The target was the bacterial small ribosomal subunit protein bS6.

Target sequence: MLREYDFTIITKGDLVESEHHKVLQGYENLMTIKGGEILKRDDWGSKRLAYPIGKSFRGNYVNYDFVGAPDSVAEMERLMRIDDNVLRYLVVRMDEESDGAIDVSARKAELAKQDREAKEAEMKRRKE

Starting minibinder: GYTPEEQRILDAIELVAEMHQAPESPRTFEVFRLRLKNLGIPDESIKKALVLFREYLEAVNAAR

Structure prediction before any mutation:
Amino acid sequence: MLREYDFTIITKGDLVESEHHKVLQGYENLMTIKGGEILKRDDWGSKRLAYPIGKSFRGNYVNYDFVGAPDSVAEMERLMRIDDNVLRYLVVRMDEESDGAIDVSARKAELAKQDREAKEAEMKRRKE
Amino acid sequence: GYTPEEQRILDAIELVAEMHQAPESPRTFEVFRLRLKNLGIPDESIKKALVLFREYLEAVNAAR
């Protein structure tokens, strides 16, 4: 049974871009097995951490919205816990369905609407 | 101290704010609400926690 997730991952800030994308590719593969689908990827870029993690003061933030199998998410979390290139992660189940399938088309439409509204709001703030 | 439920709420406030970089957006609040629901926090407690989360985000954003 597929579920919807918000997933944020912070990779080590000193990874060069190719290494950062290689780390993400591994988790993206897990998001998409067993019929999963990445609905949105949002690269938030390099940001200062609120507090250092190990010897790192910056991280590369990426946020996903995806539909995936719960056991694939469990495997992602297991791997991220031991992955030296992952500083932190958070996975939150976004659907509230108790026993039903996710309406993926409806979720895509809502995410696209939210993205348009966020971009419009940002443009207004920049001009004001 | 805090009850176990209160501690889970406080931990979620800090975690979601850090991971989403504390923007006051509908998405950030939705993630926080669902984080608590995923943890089994009762709806009445979630309503109170949303007020605290908003106050936390306002304080963090004012300091930027």

Every structure and outcome here was computed rather than measured, with each effect inferred by comparing predicted interfaces.

The R27Y variant was predicted to be a weaker binder than the starting design, which remained the incumbent. R27, in the binder's second helix, had formed salt bridges with target D6 and D65, despite lying near the like-charged target R107. Tyrosine hydrogen-bonded to both aspartates and lay against target M94, L111 and Q114, but those contacts apparently could not replace a positive charge. Binder E30 also left target M94 and approached target E96, another acid.

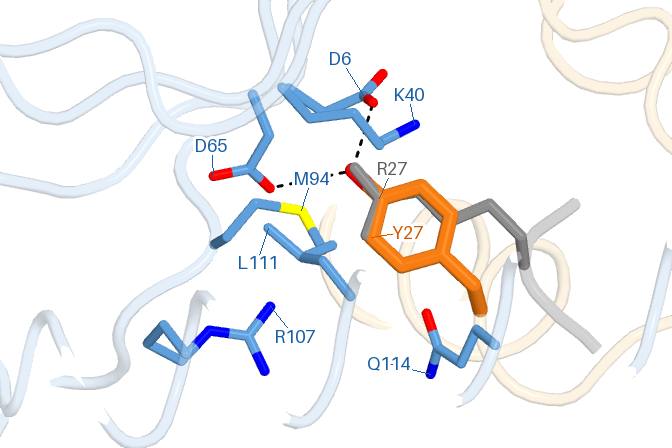
R27Y near target D6, D65 and R107, with the old side chain in gray, the new one in orange and target residues in blue. Dashes in these pictures mark polar contacts in a single prediction; the text follows the consensus of the predictions, so the two can differ.

For N38Q with V51P, predicted affinity came out about level, and neither mutation was kept. Glutamine preserved the hydrogen bond from the second helix to the backbone of target R93, though not the asparagine's packing against that residue, so either amide seemed adequate. Binder position 51, in the third helix, made no lasting contact with the target as valine or proline.

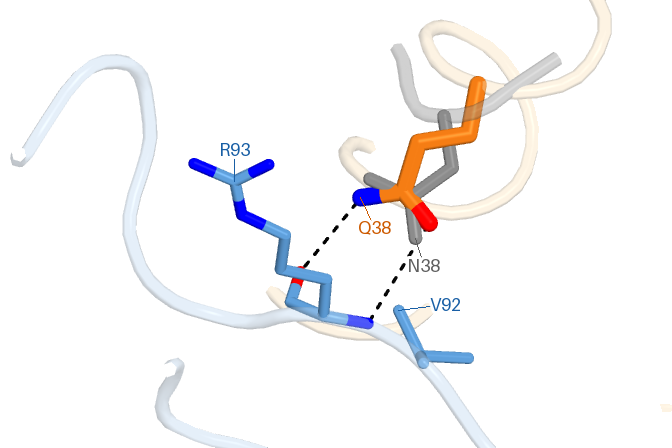
N38Q beside target V92 and R93.

L34M with R35Y seemed to enhance affinity in the model, and this design became the incumbent. Both positions lie in the second helix and kept their partners: target M94 and E96 for residue 34, and target L90 and V92 for residue 35. An aromatic ring plausibly suits that nonpolar strand surface better than a charged arginine, and flexible methionine may settle more easily than leucine. The mutations came together, however, so neither could claim the gain alone.

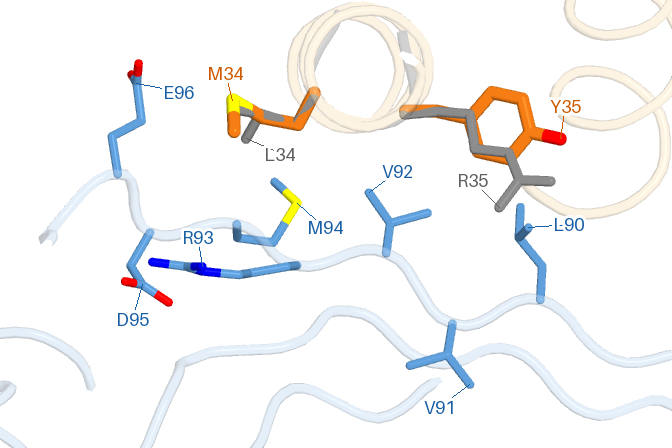
L34M and R35Y along target L90, V92, M94 and E96.

The variant carrying V31L and Y35F was a weaker predicted binder than the incumbent and was dropped. Leucine met the same target residues as valine, D6, V92 and M94, and phenylalanine still covered target L90 and V92. Elsewhere, binder H20 switched its hydrogen bond from target D6 to T8, and binder K37 lost its packing against target E96. The larger leucine may have shifted the fit, or the tyrosine hydroxyl may have mattered; this design could not distinguish the two.

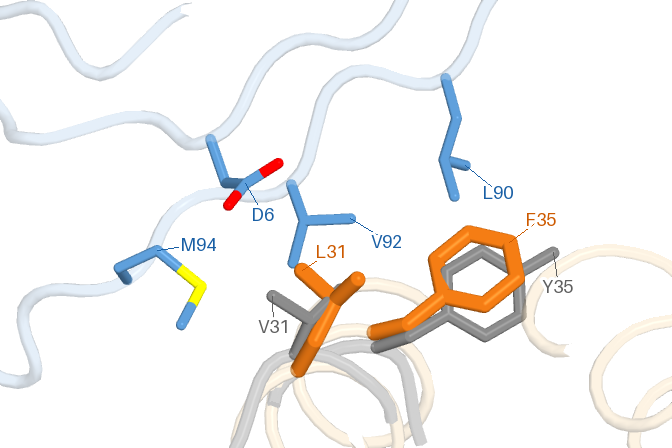
V31L and Y35F against target D6, L90, V92 and M94.

With M19L, computed affinity was essentially flat, and the incumbent stood. Binder M19 reached from the first helix into a patch formed by target T8, I10, R88, Y89 and L90. Leucine, similarly sized and hydrophobic, occupied the same patch.

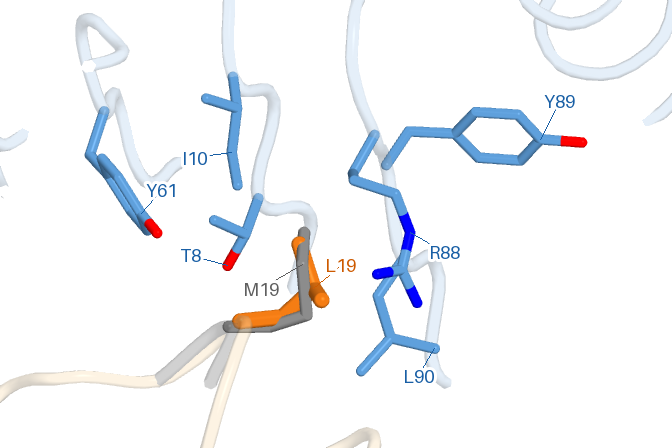
M19L among target T8, I10, R88, Y89 and L90.

H20R with M34L appeared to leave predicted affinity intact and was not carried forward. In the first helix, arginine turned the histidine's hydrogen bond to target D6 into a salt bridge and stayed against target W44. The restored leucine met target M94 and E96 just as methionine had, suggesting that methionine was not essential there.

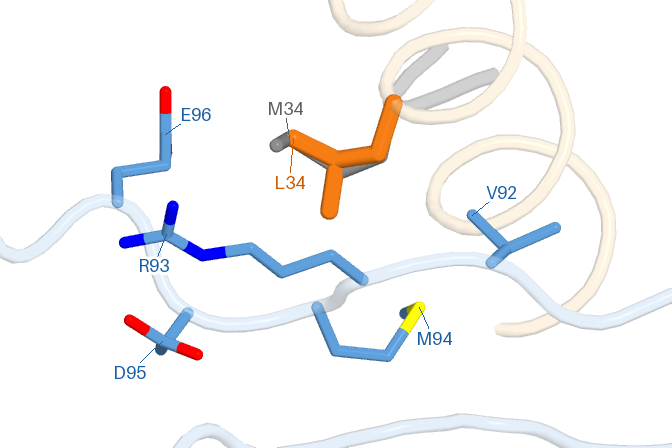
M34L beside target M94 and E96.

The variant combining M19F and H20R was predicted to bind about as well as the incumbent, which stayed. Phenylalanine took over the methionine's patch around target I10 and L90, while arginine again paired with target D6 and rested against W44. Binder E18 lost its packing against target A50, with no evident net cost.

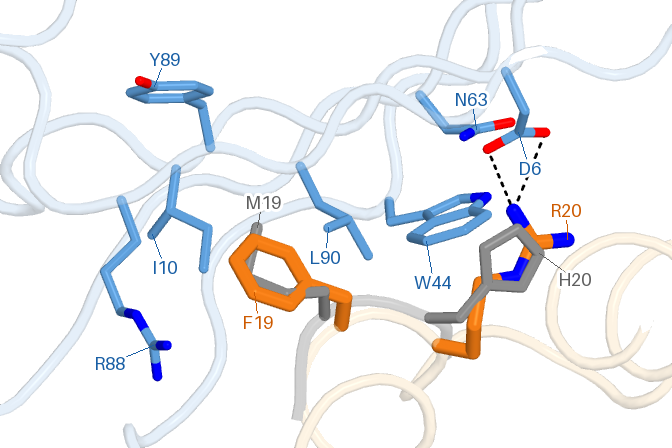
M19F and H20R near target D6, I10, W44 and L90.

M19F alone also registered as level in predicted affinity and was not adopted. The ring contacted target T8, I10, R88, Y89 and L90, as methionine and leucine had. This patch seemed to accept hydrophobic side chains of quite different shapes without rewarding extra bulk.

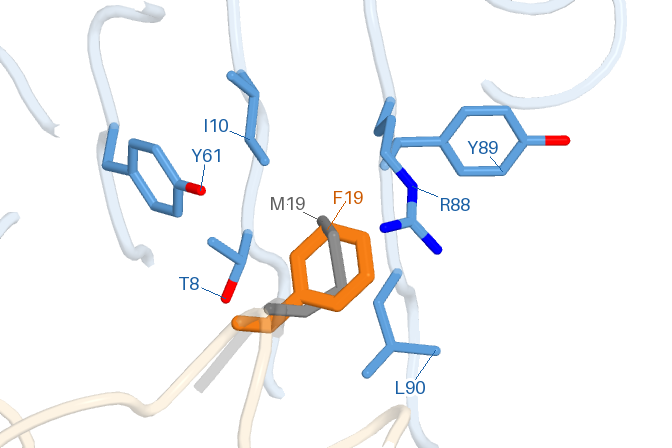
M19F among target T8, I10, R88, Y89 and L90.

E18R with M34L seemed to diminish the modelled affinity, so the incumbent held. Binder E18, in the first helix, had lain against target A50 and hydrogen-bonded to its backbone and to target Y61. Arginine, which cannot accept hydrogen bonds as a carboxylate does, only grazed target A50, Y51 and Y61. Leucine at 34 kept its usual partners and had been tolerated earlier, making E18R the likelier cause, though it was not isolated. Binder K37 also lost its salt bridge to target E96.

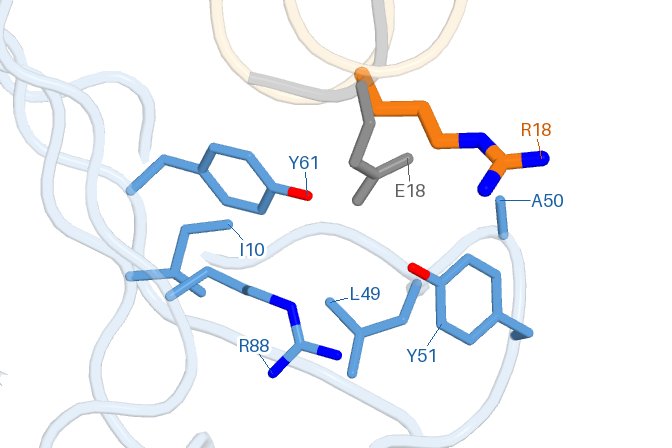
E18R near target A50, Y51 and Y61.

The V60I variant was no different from the incumbent in predicted binding and was set aside. Neither side chain at this third-helix position engaged the target, so the extra carbon had nothing there to act on.

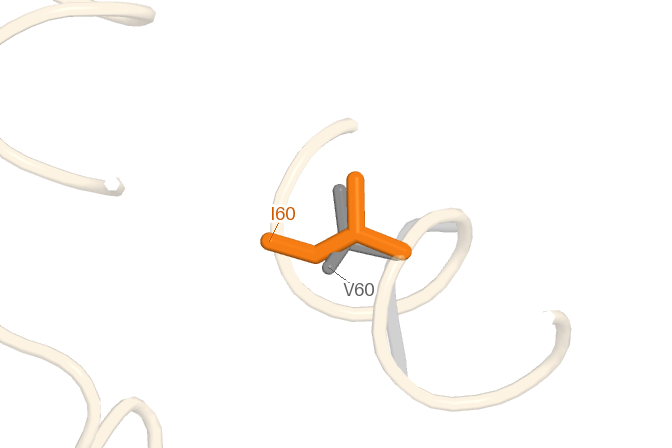
V60I, with no target residue close enough to be drawn.

For E18M with V31S, predicted affinity went down, and both mutations were discarded. Methionine moved against target Y51 and I53 and retained a backbone-mediated hydrogen bond with Y61, but gave up the glutamate's hold on A50. Serine at 31 gained a hydrogen bond to target D6 and still touched M94, while losing V92. The salt bridge between binder K37 and target E96 disappeared again. Removing a carboxylate from a polar site or shrinking a well-seated hydrophobic residue could each explain the decline.

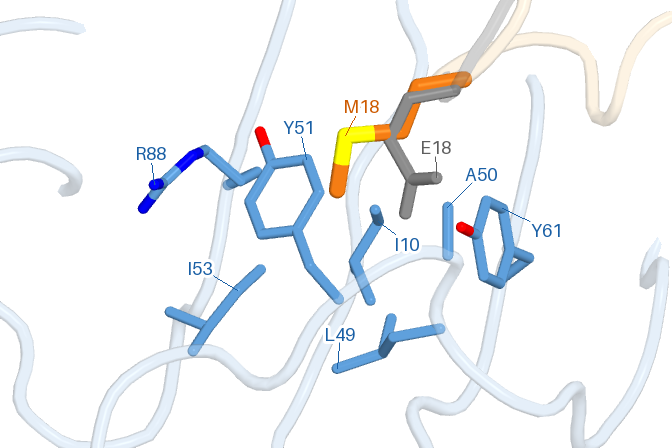
E18M near target A50, Y51, I53 and Y61.

H20R by itself appeared to leave computed affinity unchanged and was not retained. Arginine again formed a salt bridge with target D6 beside W44, and binder Q21 picked up a hydrogen bond to the backbone of target R48. Since binder R27 already paired with D6, another positive charge may have had little to add.

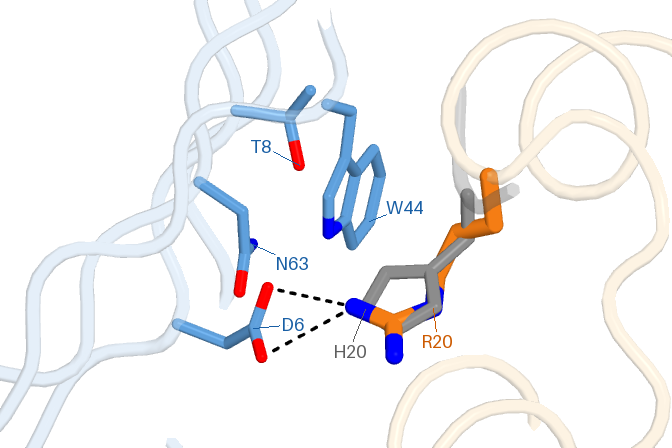
H20R near target D6 and W44.

The P23Q variant was predicted to be a stronger binder and became the new incumbent, keeping M34 and Y35. Proline, in the loop between the first two helices, had made no persistent target contact, and glutamine only brushed target W44, while binder E18 lost its packing against target A50. These contacts did not explain the gain. Releasing the proline's backbone constraint may have helped the loop settle, but that was conjecture.

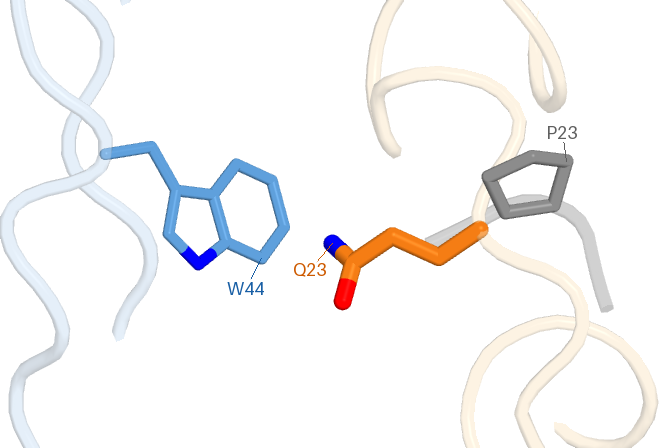
P23Q beside target W44.

With S45T, predicted affinity held roughly steady, and the incumbent was unchanged. Serine and threonine alike stayed clear of the target at this third-helix position.

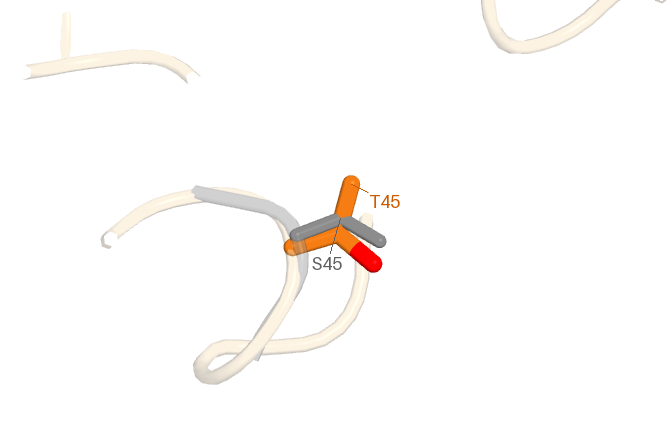
S45T, with no target residue near enough to be shown.

Q23V with R27N seemed to reduce affinity in the model and was not kept. Valine made fuller contact than glutamine, lying against target W44 and K47. In the incumbent, however, R27 formed salt bridges with target E4, D6 and D65 and lay along M94, L111 and Q114, whereas the short, neutral asparagine managed only a hydrogen bond to D6. Binder Q21 also left target W44, and binder K37 lost its salt bridge to target E96. The missing charge at 27 was the likeliest cause, consistent with R27Y, although valine could not be cleared.

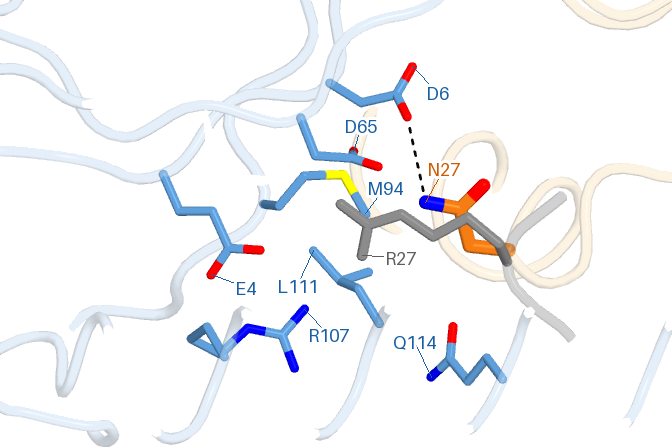
R27N near target E4, D6 and D65.

The H20D variant was expected to bind more weakly than the incumbent, which remained in place. Aspartate lost the hydrogen bond to target D6 and scarcely reached W44, and binder R27 lost its salt bridge to target E4. Binder E18 traded target Y61 for a salt bridge with R88, while binder Q21 left W44 and hydrogen-bonded to Y61. Histidine and arginine can both donate a hydrogen bond to D6 and cover a tryptophan; a short acid does neither well and was probably repelled.

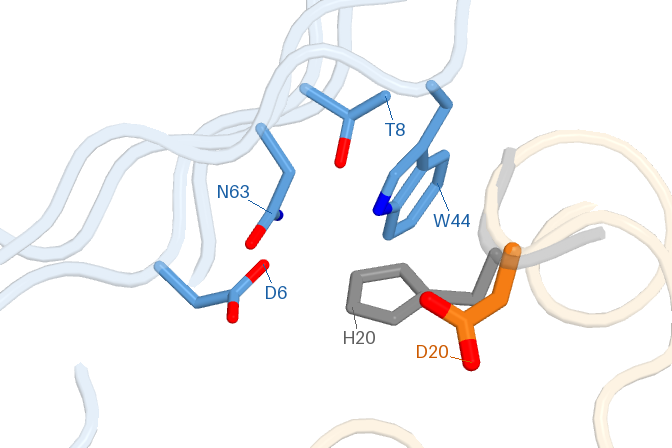
H20D near target D6 and W44.

For R27K, predicted affinity was about even with the incumbent's, so arginine stayed. Lysine kept the salt bridges to target D6 and D65, but not the one to E4 or the packing against M94, L111 and Q114, and binder E30 drew near the like-charged target E96. Set beside tyrosine and asparagine, this suggested that a positive charge reaching the aspartates mattered more than the surrounding packing.

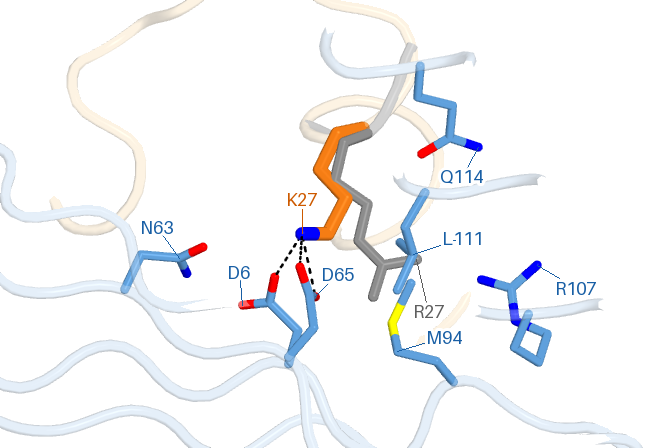
R27K near target D6, D65 and M94.

The best design overall carried P23Q, L34M and R35Y. It was predicted to bind far better than the starting design, with a confidently modelled interface.

Final sequence: GYTPEEQRILDAIELVAEMHQAQESPRTFEVFRMYLKNLGIPDESIKKALVLFREYLEAVNAAR

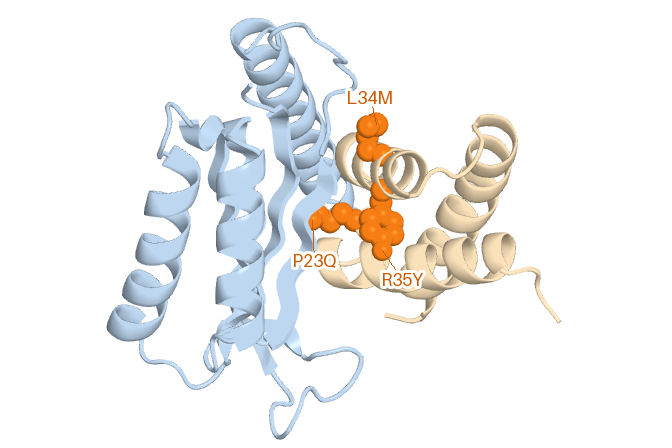
The final complex, with the target in pale blue, the binder in pale orange and the side chains that differ from the start as orange spheres.

Against bS6, the predictions favored a binder that answers the acidic patch around target D6 and D65 while covering the neighboring nonpolar strand surface. Binder position 27 called for arginine or lysine, and position 20 for histidine or arginine, between target D6 and W44. Position 19 took methionine, leucine or phenylalanine against target I10 and L90. Along target L90, V92 and M94, the favored combination was valine at 31, methionine or leucine at 34 and tyrosine at 35, although these preferences came from paired mutations. So did the case for glutamate at 18, near target Y61.

At the edges, the best model placed binder R33 and K37 against target E96 and an amide at 38 against the backbone of target R93. Glutamine was preferred to proline at loop position 23, for reasons the contacts left open. The predictions argued against a neutral residue at 27 or an acid at 20 and, less firmly, against replacing E18 or resizing V31. The mutations tried in the third helix, away from the target, offered no predicted benefit.